Biochemist: A methionine on one of the target's helices lies at the heart of this site. The target is a bacterial MmcQ/YjbR family DNA-binding protein, and the binder is a nanobody, numbered sequentially rather than by an antibody scheme.

The target sequence is: MTPTVFRKLALSMPGAVEGAHGGHADFRAGTGGKVFASLGYPDDAWAVVKLAPEQQEMLVASAPDVFVPVKGTWGLRGNTQLRLATADTTTAKSALTMAWQGVTAKKEVPTPRKRGEGGARRA

The starting nanobody is: EVQLLESGGGEVQPGGSLRLSCAASGFTFRNNLMSWYRQAPGKQREWVSTIFIAGTTRYAESVKGRFTISRDNAKNTLYLQMSSLRAEDTAVYYCATYGGSRDFKPPGGGAYWGQGTLVTVKP

Here is the predicted structure of the unmutated complex.
Amino acid sequence: MTPTVFRKLALSMPGAVEGAHGGHADFRAGTGGKVFASLGYPDDAWAVVKLAPEQQEMLVASAPDVFVPVKGTWGLRGNTQLRLATADTTTAKSALTMAWQGVTAKKEVPTPRKRGEGGARRA
Amino acid sequence: EVQLLESGGGEVQPGGSLRLSCAASGFTFRNNLMSWYRQAPGKQREWVSTIFIAGTTRYAESVKGRFTISRDNAKNTLYLQMSSLRAEDTAVYYCATYGGSRDFKPPGGGAYWGQGTLVTVKP
Repeated sequence: MTPTVFRKLALSMPGAVEGAHGGHADFRAGTGGKVFASLGYPDDAWAVVKLAPEQQEMLVASAPDVFVPVKGTWGLRGNTQLRLATADTTTAKSALTMAWQGVTAKKEVPTPRKRGEGGARRA
Repeated sequence: EVQLLESGGGEVQPGGSLRLSCAASGFTFRNNLMSWYRQAPGKQREWVSTIFIAGTTRYAESVKGRFTISRDNAKNTLYLQMSSLRAEDTAVYYCATYGGSRDFKPPGGGAYWGQGTLVTVKP
């Protein structure tokens, strides 16, 4: 895909707005919201999606032709490069949806978490 | 709360077929990619297949042409049709999803896992 197509997909996320940081376009979950994706890092062949480490691991396994961890500590935290030349819209939309949910997800339940059969923990 | 429940495992002869199901609840199923993993005794959990939001599918090389991942968004159910089964396909099979950041997550970040269903391919 092209950077223009990626931008369109990122802005299709509910409430998404475009900004910039460090000379690169970024995409945020609403005005004043957190960044979930960006374009142009490390160069114009790439986008970045902000994921959790386990999400990154799955995408790298599923589509190694598309997804590569960002180098260093950022990559260890789940920041993931997306290769624009090999990405299709389906794969990119899935990654963008996970990244967007990661910065907009609400806490599901205010009630205390209940473990399963507590009596079986040590048996 | 996100819940994933696998079923359809059992014993089968080599060359046989099984269909696994994963009933999902607690999230917007149609907006999330889904994956199958498997874990054979004494081995690490390995990725089997992923279905992306718009229906693109990816497969581990070891199962290509034999396994088919699919989903029914109306029933919130993920499927794995397994054919031409071999002894090396014997494993516990897990479904997983990677939607949203939630306080409830397994170690390693934003994945949710089912309990698994056992597939045994007899000699």

How do they meet?

Structural biologist: Every structure and outcome here is computed, so each verdict reflects a prediction rather than an experiment. The methionine is M58, and the binder's L33 and Y98 rest against both it and the target's M98. The binder's W47, T50, F52 and R58 gather around the target's S62, while the CDR3 backbone hydrogen-bonds to the target's Q55 and Q101.

Biochemist: With that design as the parent, what comes of F52→L in CDR2, together with D103→E and A111→Y in CDR3?

Structural biologist: The variant underperforms badly in silico. In the parent, F52 lies against the target's L59 and S62, A111 grazes its E54, and D103 has no stable partner. The variant cannot be placed reliably on the target, and these three changes cannot be separated here.

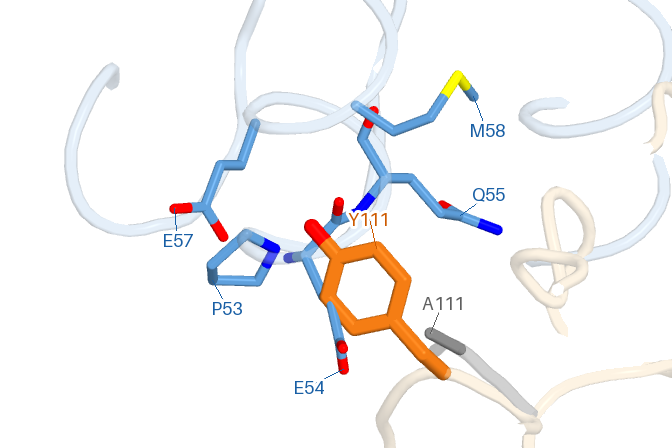
A111→Y near the target's E54, Q55 and M58, with the variant laid onto the parent's pose, the old side chain gray, the new one orange and target residues blue. These views use one predicted model apiece and draw its polar contacts as dashes; the discussion ignores those that don't recur across predictions.

Biochemist: How about one change in each CDR: N31→S, R58→Y and P106→D?

Structural biologist: That falls far below the parent, with no dependable pose. Of the three original residues, only R58 steadily engages the target, hydrogen-bonding to the backbone of S62 and forming a salt bridge with D65. Tyrosine cannot supply that charge, which may matter, though the other changes could affect loop shape.

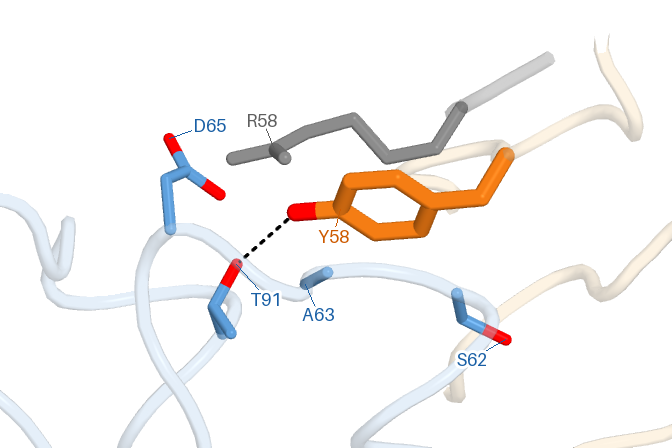
R58→Y beside the target's S62, A63 and D65.

Biochemist: And G26→P, T50→S and G100→I, again spread across the CDRs?

Structural biologist: They underperform heavily, leaving the pose uncertain. G26 has no lasting contact, but T50 touches and hydrogen-bonds to the target's S62, and the G100 backbone bonds to its Q101. Serine gives up a methyl group, while isoleucine and proline restrict backbones that glycine leaves free. Any of these could contribute.

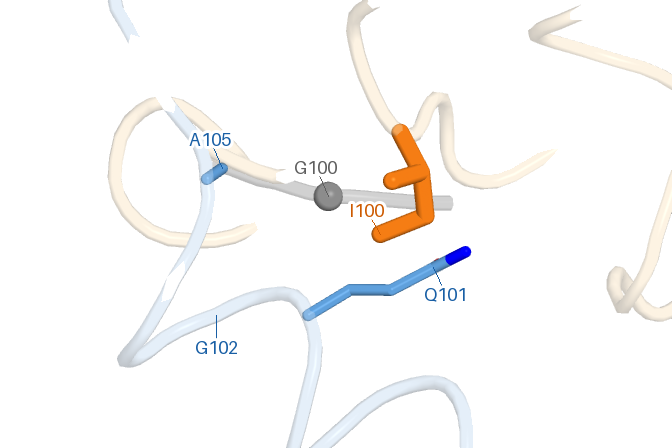
G100→I laid onto the parent's pose, near the target's Q101, G102 and A105.

Biochemist: What does G109→L in CDR3 do alone?

Structural biologist: It causes a large drop in silico. G109 only skims the target's A52 and E54, yet with leucine no convincing pose emerges. I infer that the loop needs glycine's flexibility or small size here.

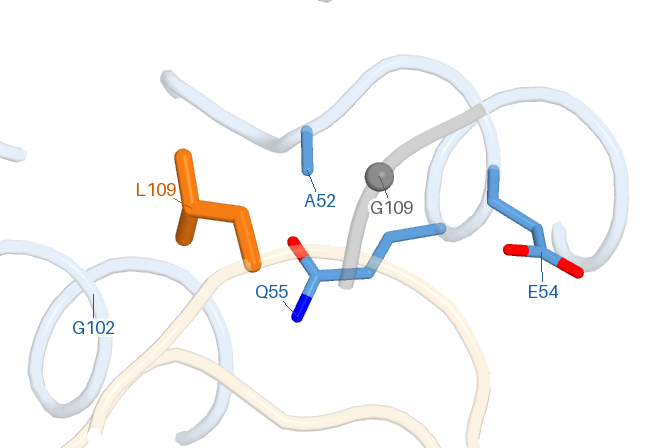
G109→L laid onto the parent's pose, near the target's A52, E54 and Q55.

Biochemist: What about A54→D in CDR2?

Structural biologist: It outperforms the parent by a wide margin in silico and becomes the new parent. Both alanine and aspartate lean on the target's T90, so the local contact doesn't explain the gain. The pose moves, however. The binder's R45 now forms salt bridges with the target's E54 and E57, and the backbones of G110 and A111 bond to its Q55 and E54, respectively. The benefit may come from that reseating.

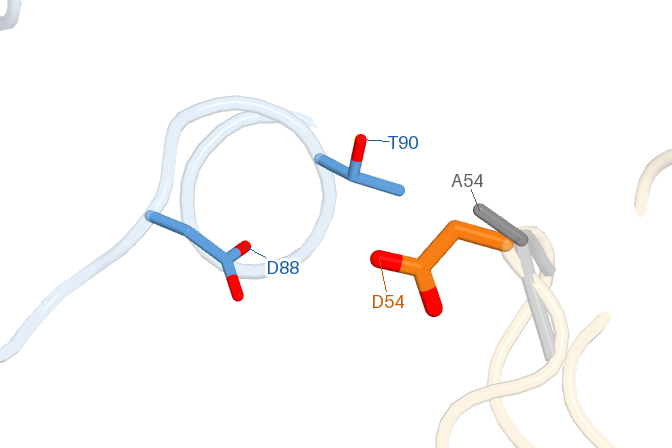
A54→D near the target's D88 and T90, with the old binder laid onto the new pose.

Biochemist: Carrying D54 forward, what happens with G110→L in CDR3?

Structural biologist: The variant underperforms by a long way. Glycine's backbone bond to the target's Q55 gives way to a glancing contact between leucine and E54. As the binder shifts, its D54 gains a hydrogen bond to T90, but R45 loses its salt bridges and W47 its bond to S62. A bulky side chain probably keeps this stretch of backbone from approaching the helix.

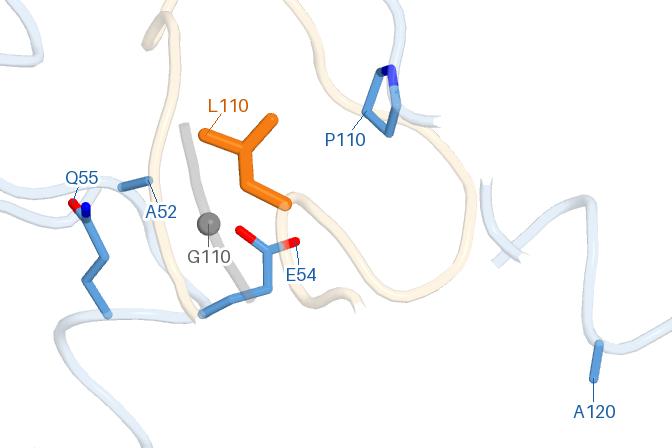
G110→L beside the target's A52, E54 and Q55.

Biochemist: And F52→L by itself?

Structural biologist: That also lands far behind the parent. Phenylalanine sits against the target's S62, whereas leucine hardly reaches S94, and the same R45 and W47 interactions disappear as the pose changes. Both side chains are hydrophobic, so the ring's breadth and shape seem to matter. This change may also account for part of the earlier loss that includes it.

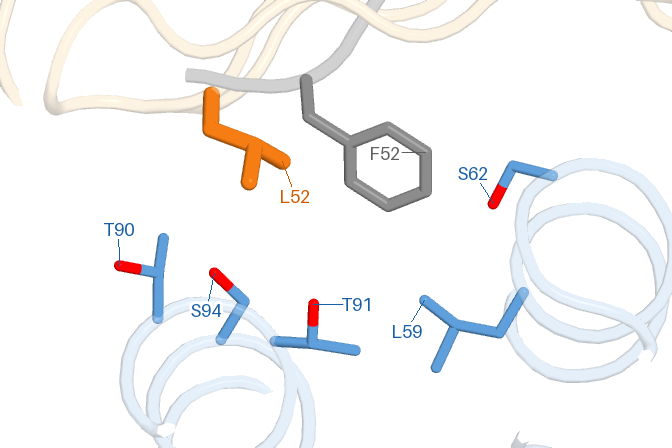
F52→L among the target's L59, S62, T91 and S94.

Biochemist: How does A111→N fare?

Structural biologist: It underperforms sharply in silico. Alanine nestles against the target's E54 and bonds to it through the backbone, while the asparagine variant has no trustworthy pose. Space may be tight, which would also fit the earlier variant with tyrosine here.

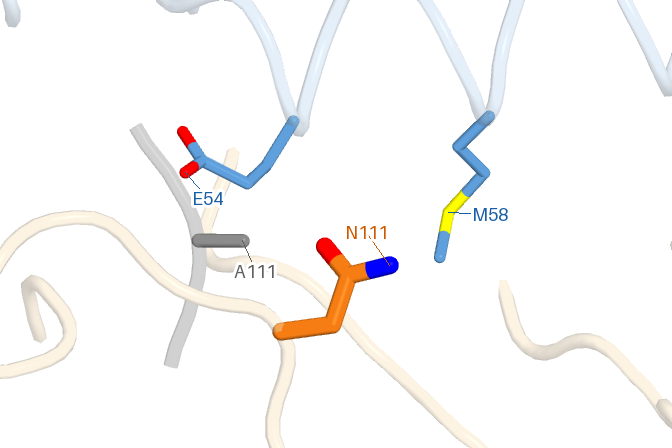
A111→N near the target's E54 and M58.

Biochemist: Suppose A111→G comes with G100→Y and, in CDR1, L33→G.

Structural biologist: The result is much worse than the parent, and the placement is unresolved. The variant removes the leucine that covers the target's M58 and M98, strips the methyl beside E54, and adds a ring where the backbone meets Q101. Lost packing and crowding are both plausible, but neither is isolated.

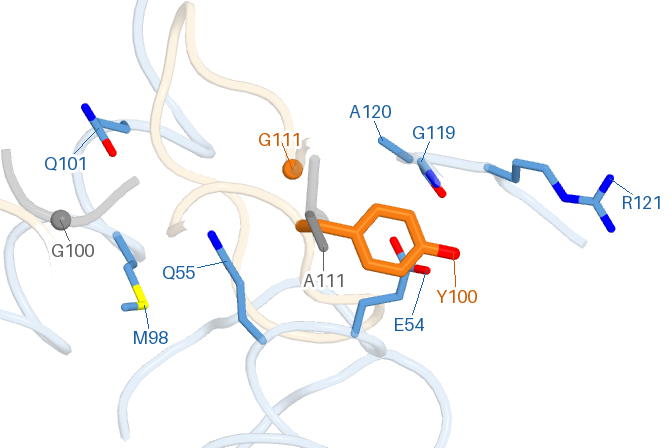
G100→Y and A111→G laid onto the parent's pose, near the target's E54, Q55, M98 and Q101.

Biochemist: What about R30→S in CDR1?

Structural biologist: This one outperforms in silico, so the parent now carries S30 and D54. Neither arginine nor serine holds a contact with the target, leaving no direct explanation. In the adjusted pose, the binder's T50 packs against M58 and F52 against T90 and T91. Both give up packing on the target's S62, and W47 loses its hydrogen bond there.

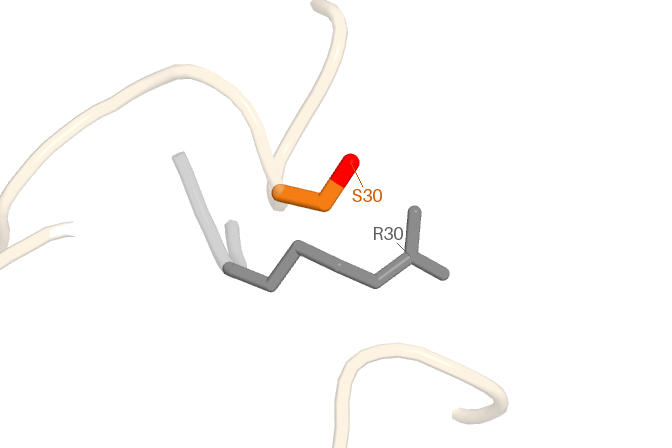
R30→S, with no target residue close enough to be drawn.

Biochemist: Does G108→P in CDR3 make a difference?

Structural biologist: It comes out about level, and the parent keeps G108. Glycine has no regular partner, and proline just brushes the target's A52 and P53. The binder's T50 and F52 move back onto S62, and its D54 nears the like-charged D88 of the target. This loop position apparently tolerates a rigid residue without profiting from it.

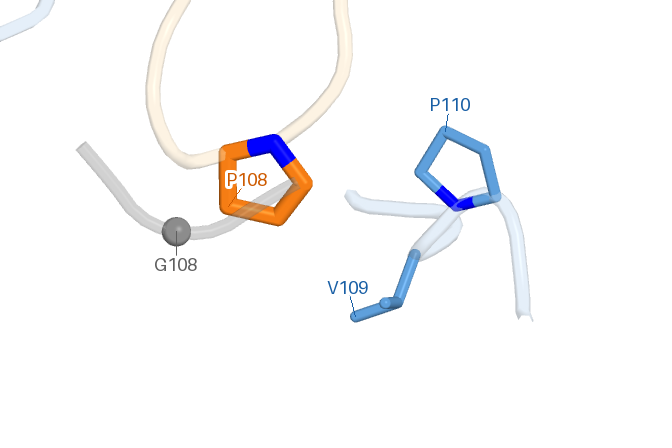
G108→P with the target's V109 and P110.

Biochemist: Take L33→I in CDR1 with Y98→F and R102→L in CDR3.

Structural biologist: Together they outperform the parent in silico, and all three are carried forward. I33 keeps the contact with the target's M58. F98 retains E54, Q55 and M58, along with the backbone bond to Q55, but no longer reaches the target's M98. Where R102 touches only W100, L102 fits against P14, T97 and W100, a patch whose nonpolar surfaces should suit leucine. The pose also shifts, giving hydrogen bonds from the binder's Y37 to E57 and W47 to S62. The leucine is an attractive explanation, but the credit belongs to the set.

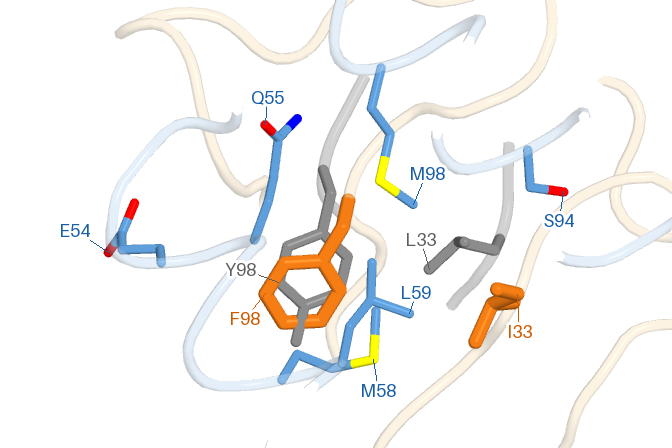
Y98→F and L33→I near the target's E54, Q55, M58 and M98.

Biochemist: From that parent, what follows from R58→Y, F98→T and F104→D?

Structural biologist: A steep decline in silico. Y58 still touches the target's S62 but lacks arginine's bond to its backbone. T98 keeps Q55 and M58 while losing E54, and D104 lacks the backbone bond that F104 makes to Q101. The Y37 and W47 hydrogen bonds go too. Each change gives something up, so I can't single one out.

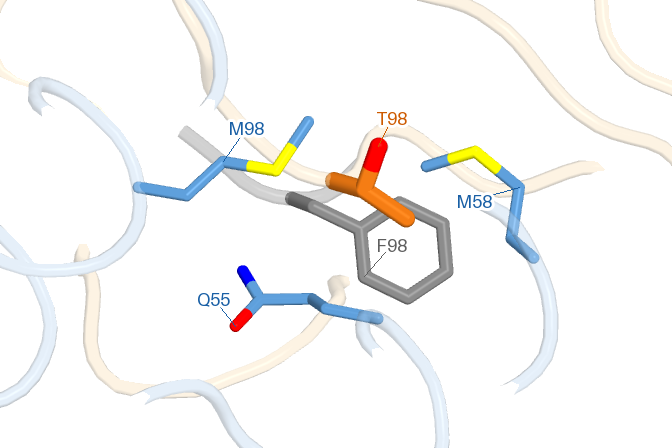
F98→T near the target's Q55, M58 and M98, with the old binder laid onto the new pose.

Biochemist: And I33→M with T50→V and G110→L?

Structural biologist: That variant greatly underperforms, and no reliable pose remains. Valine lacks the hydroxyl that T50 offers the target's S62, and methionine puts a longer, more flexible chain where I33 meets M58. G110→L, at the backbone contact with Q55, is already costly alone in an earlier parent, so it might suffice here.

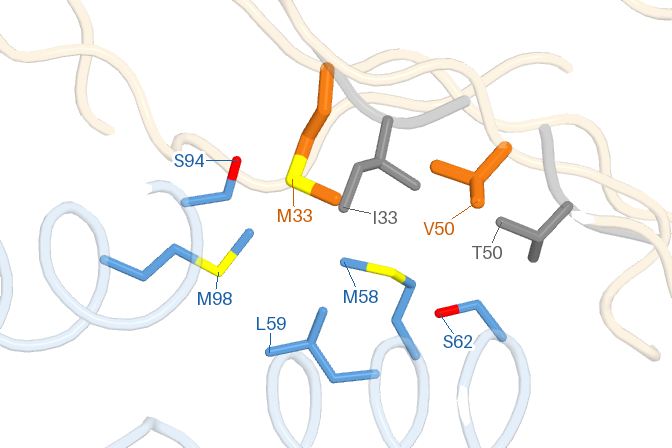
I33→M and T50→V near the target's M58, L59, S62 and M98.

Biochemist: What of G100→V, F104→G and G109→S, all in CDR3?

Structural biologist: They leave the variant far below the parent. V100 packs against the target's Q101 and A105, G104 only grazes A105, and both positions lose their backbone bonds to Q101. S109 gains packing and hydrogen bonds with the target's E54, while Y37 loses its bond to E57. My reading is that the new contacts don't compensate for disturbing the loop's fit around Q101.

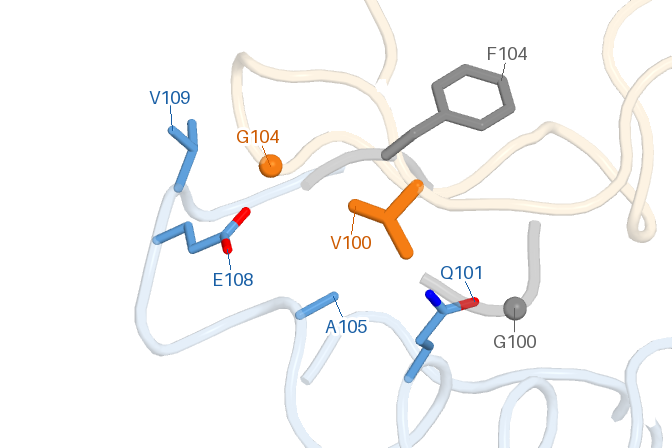
G100→V and F104→G near the target's Q101 and A105, with the old binder laid onto the new pose.

Biochemist: How does F98→R compare?

Structural biologist: It underperforms severely in silico, so F98 stays. Arginine still lies along the target's E54 and Q55, but loses the M58 contact and the backbone bond to Q55, and forms no salt bridge with E54. The binder's Y37 also loses its bond to E57, and A111 its packing on E54. Despite the nearby acid, this position seems to need a ring against the methionine.

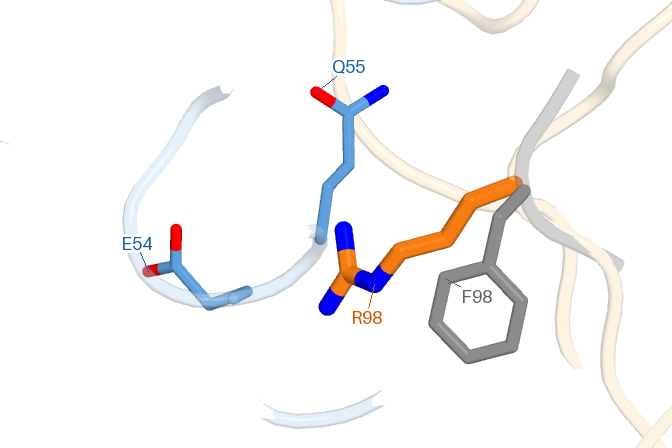
F98→R beside the target's E54 and Q55, with the old binder laid onto the new pose.

Biochemist: Which design ranks highest overall?

Structural biologist: The one carrying R30→S, L33→I, A54→D, Y98→F and R102→L. It far outperforms the start in silico, and its interface is predicted with confidence.

Its sequence is: EVQLLESGGGEVQPGGSLRLSCAASGFTFSNNIMSWYRQAPGKQREWVSTIFIDGTTRYAESVKGRFTISRDNAKNTLYLQMSSLRAEDTAVYYCATFGGSLDFKPPGGGAYWGQGTLVTVKP

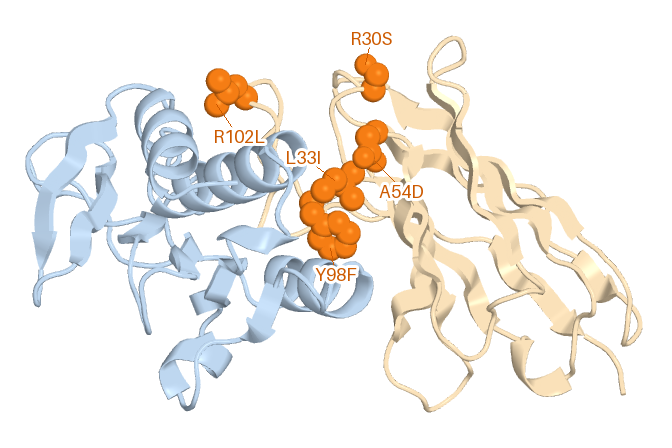
The whole final complex, with the target pale blue, the binder pale orange and the side chains that differ from the start as orange spheres.

Biochemist: So what does this target want from a binder?

Structural biologist: The predictions favor hydrophobic cover for the target's M58, from a branched side chain at binder position 33 and an aromatic ring at 98. Around its S62, they favor a ring at 52 and hydrogen bonds from W47, T50 and R58, with the framework's Y37 reaching E57. In CDR3, the preferred arrangement sets leucine at 102 against the target's P14, T97 and W100, and brings the backbone close to Q55 and Q101. Aspartate at binder position 54 and serine at 30 are favored too, apparently indirectly, even though D54 ends up near the target's acidic D88.

The clearest things to avoid are leucine at binder position 52, arginine at 98, and added bulk at G109, G110 or A111. Keeping T50, R58, G100 and F104 also looks prudent, though that evidence comes only from combined changes.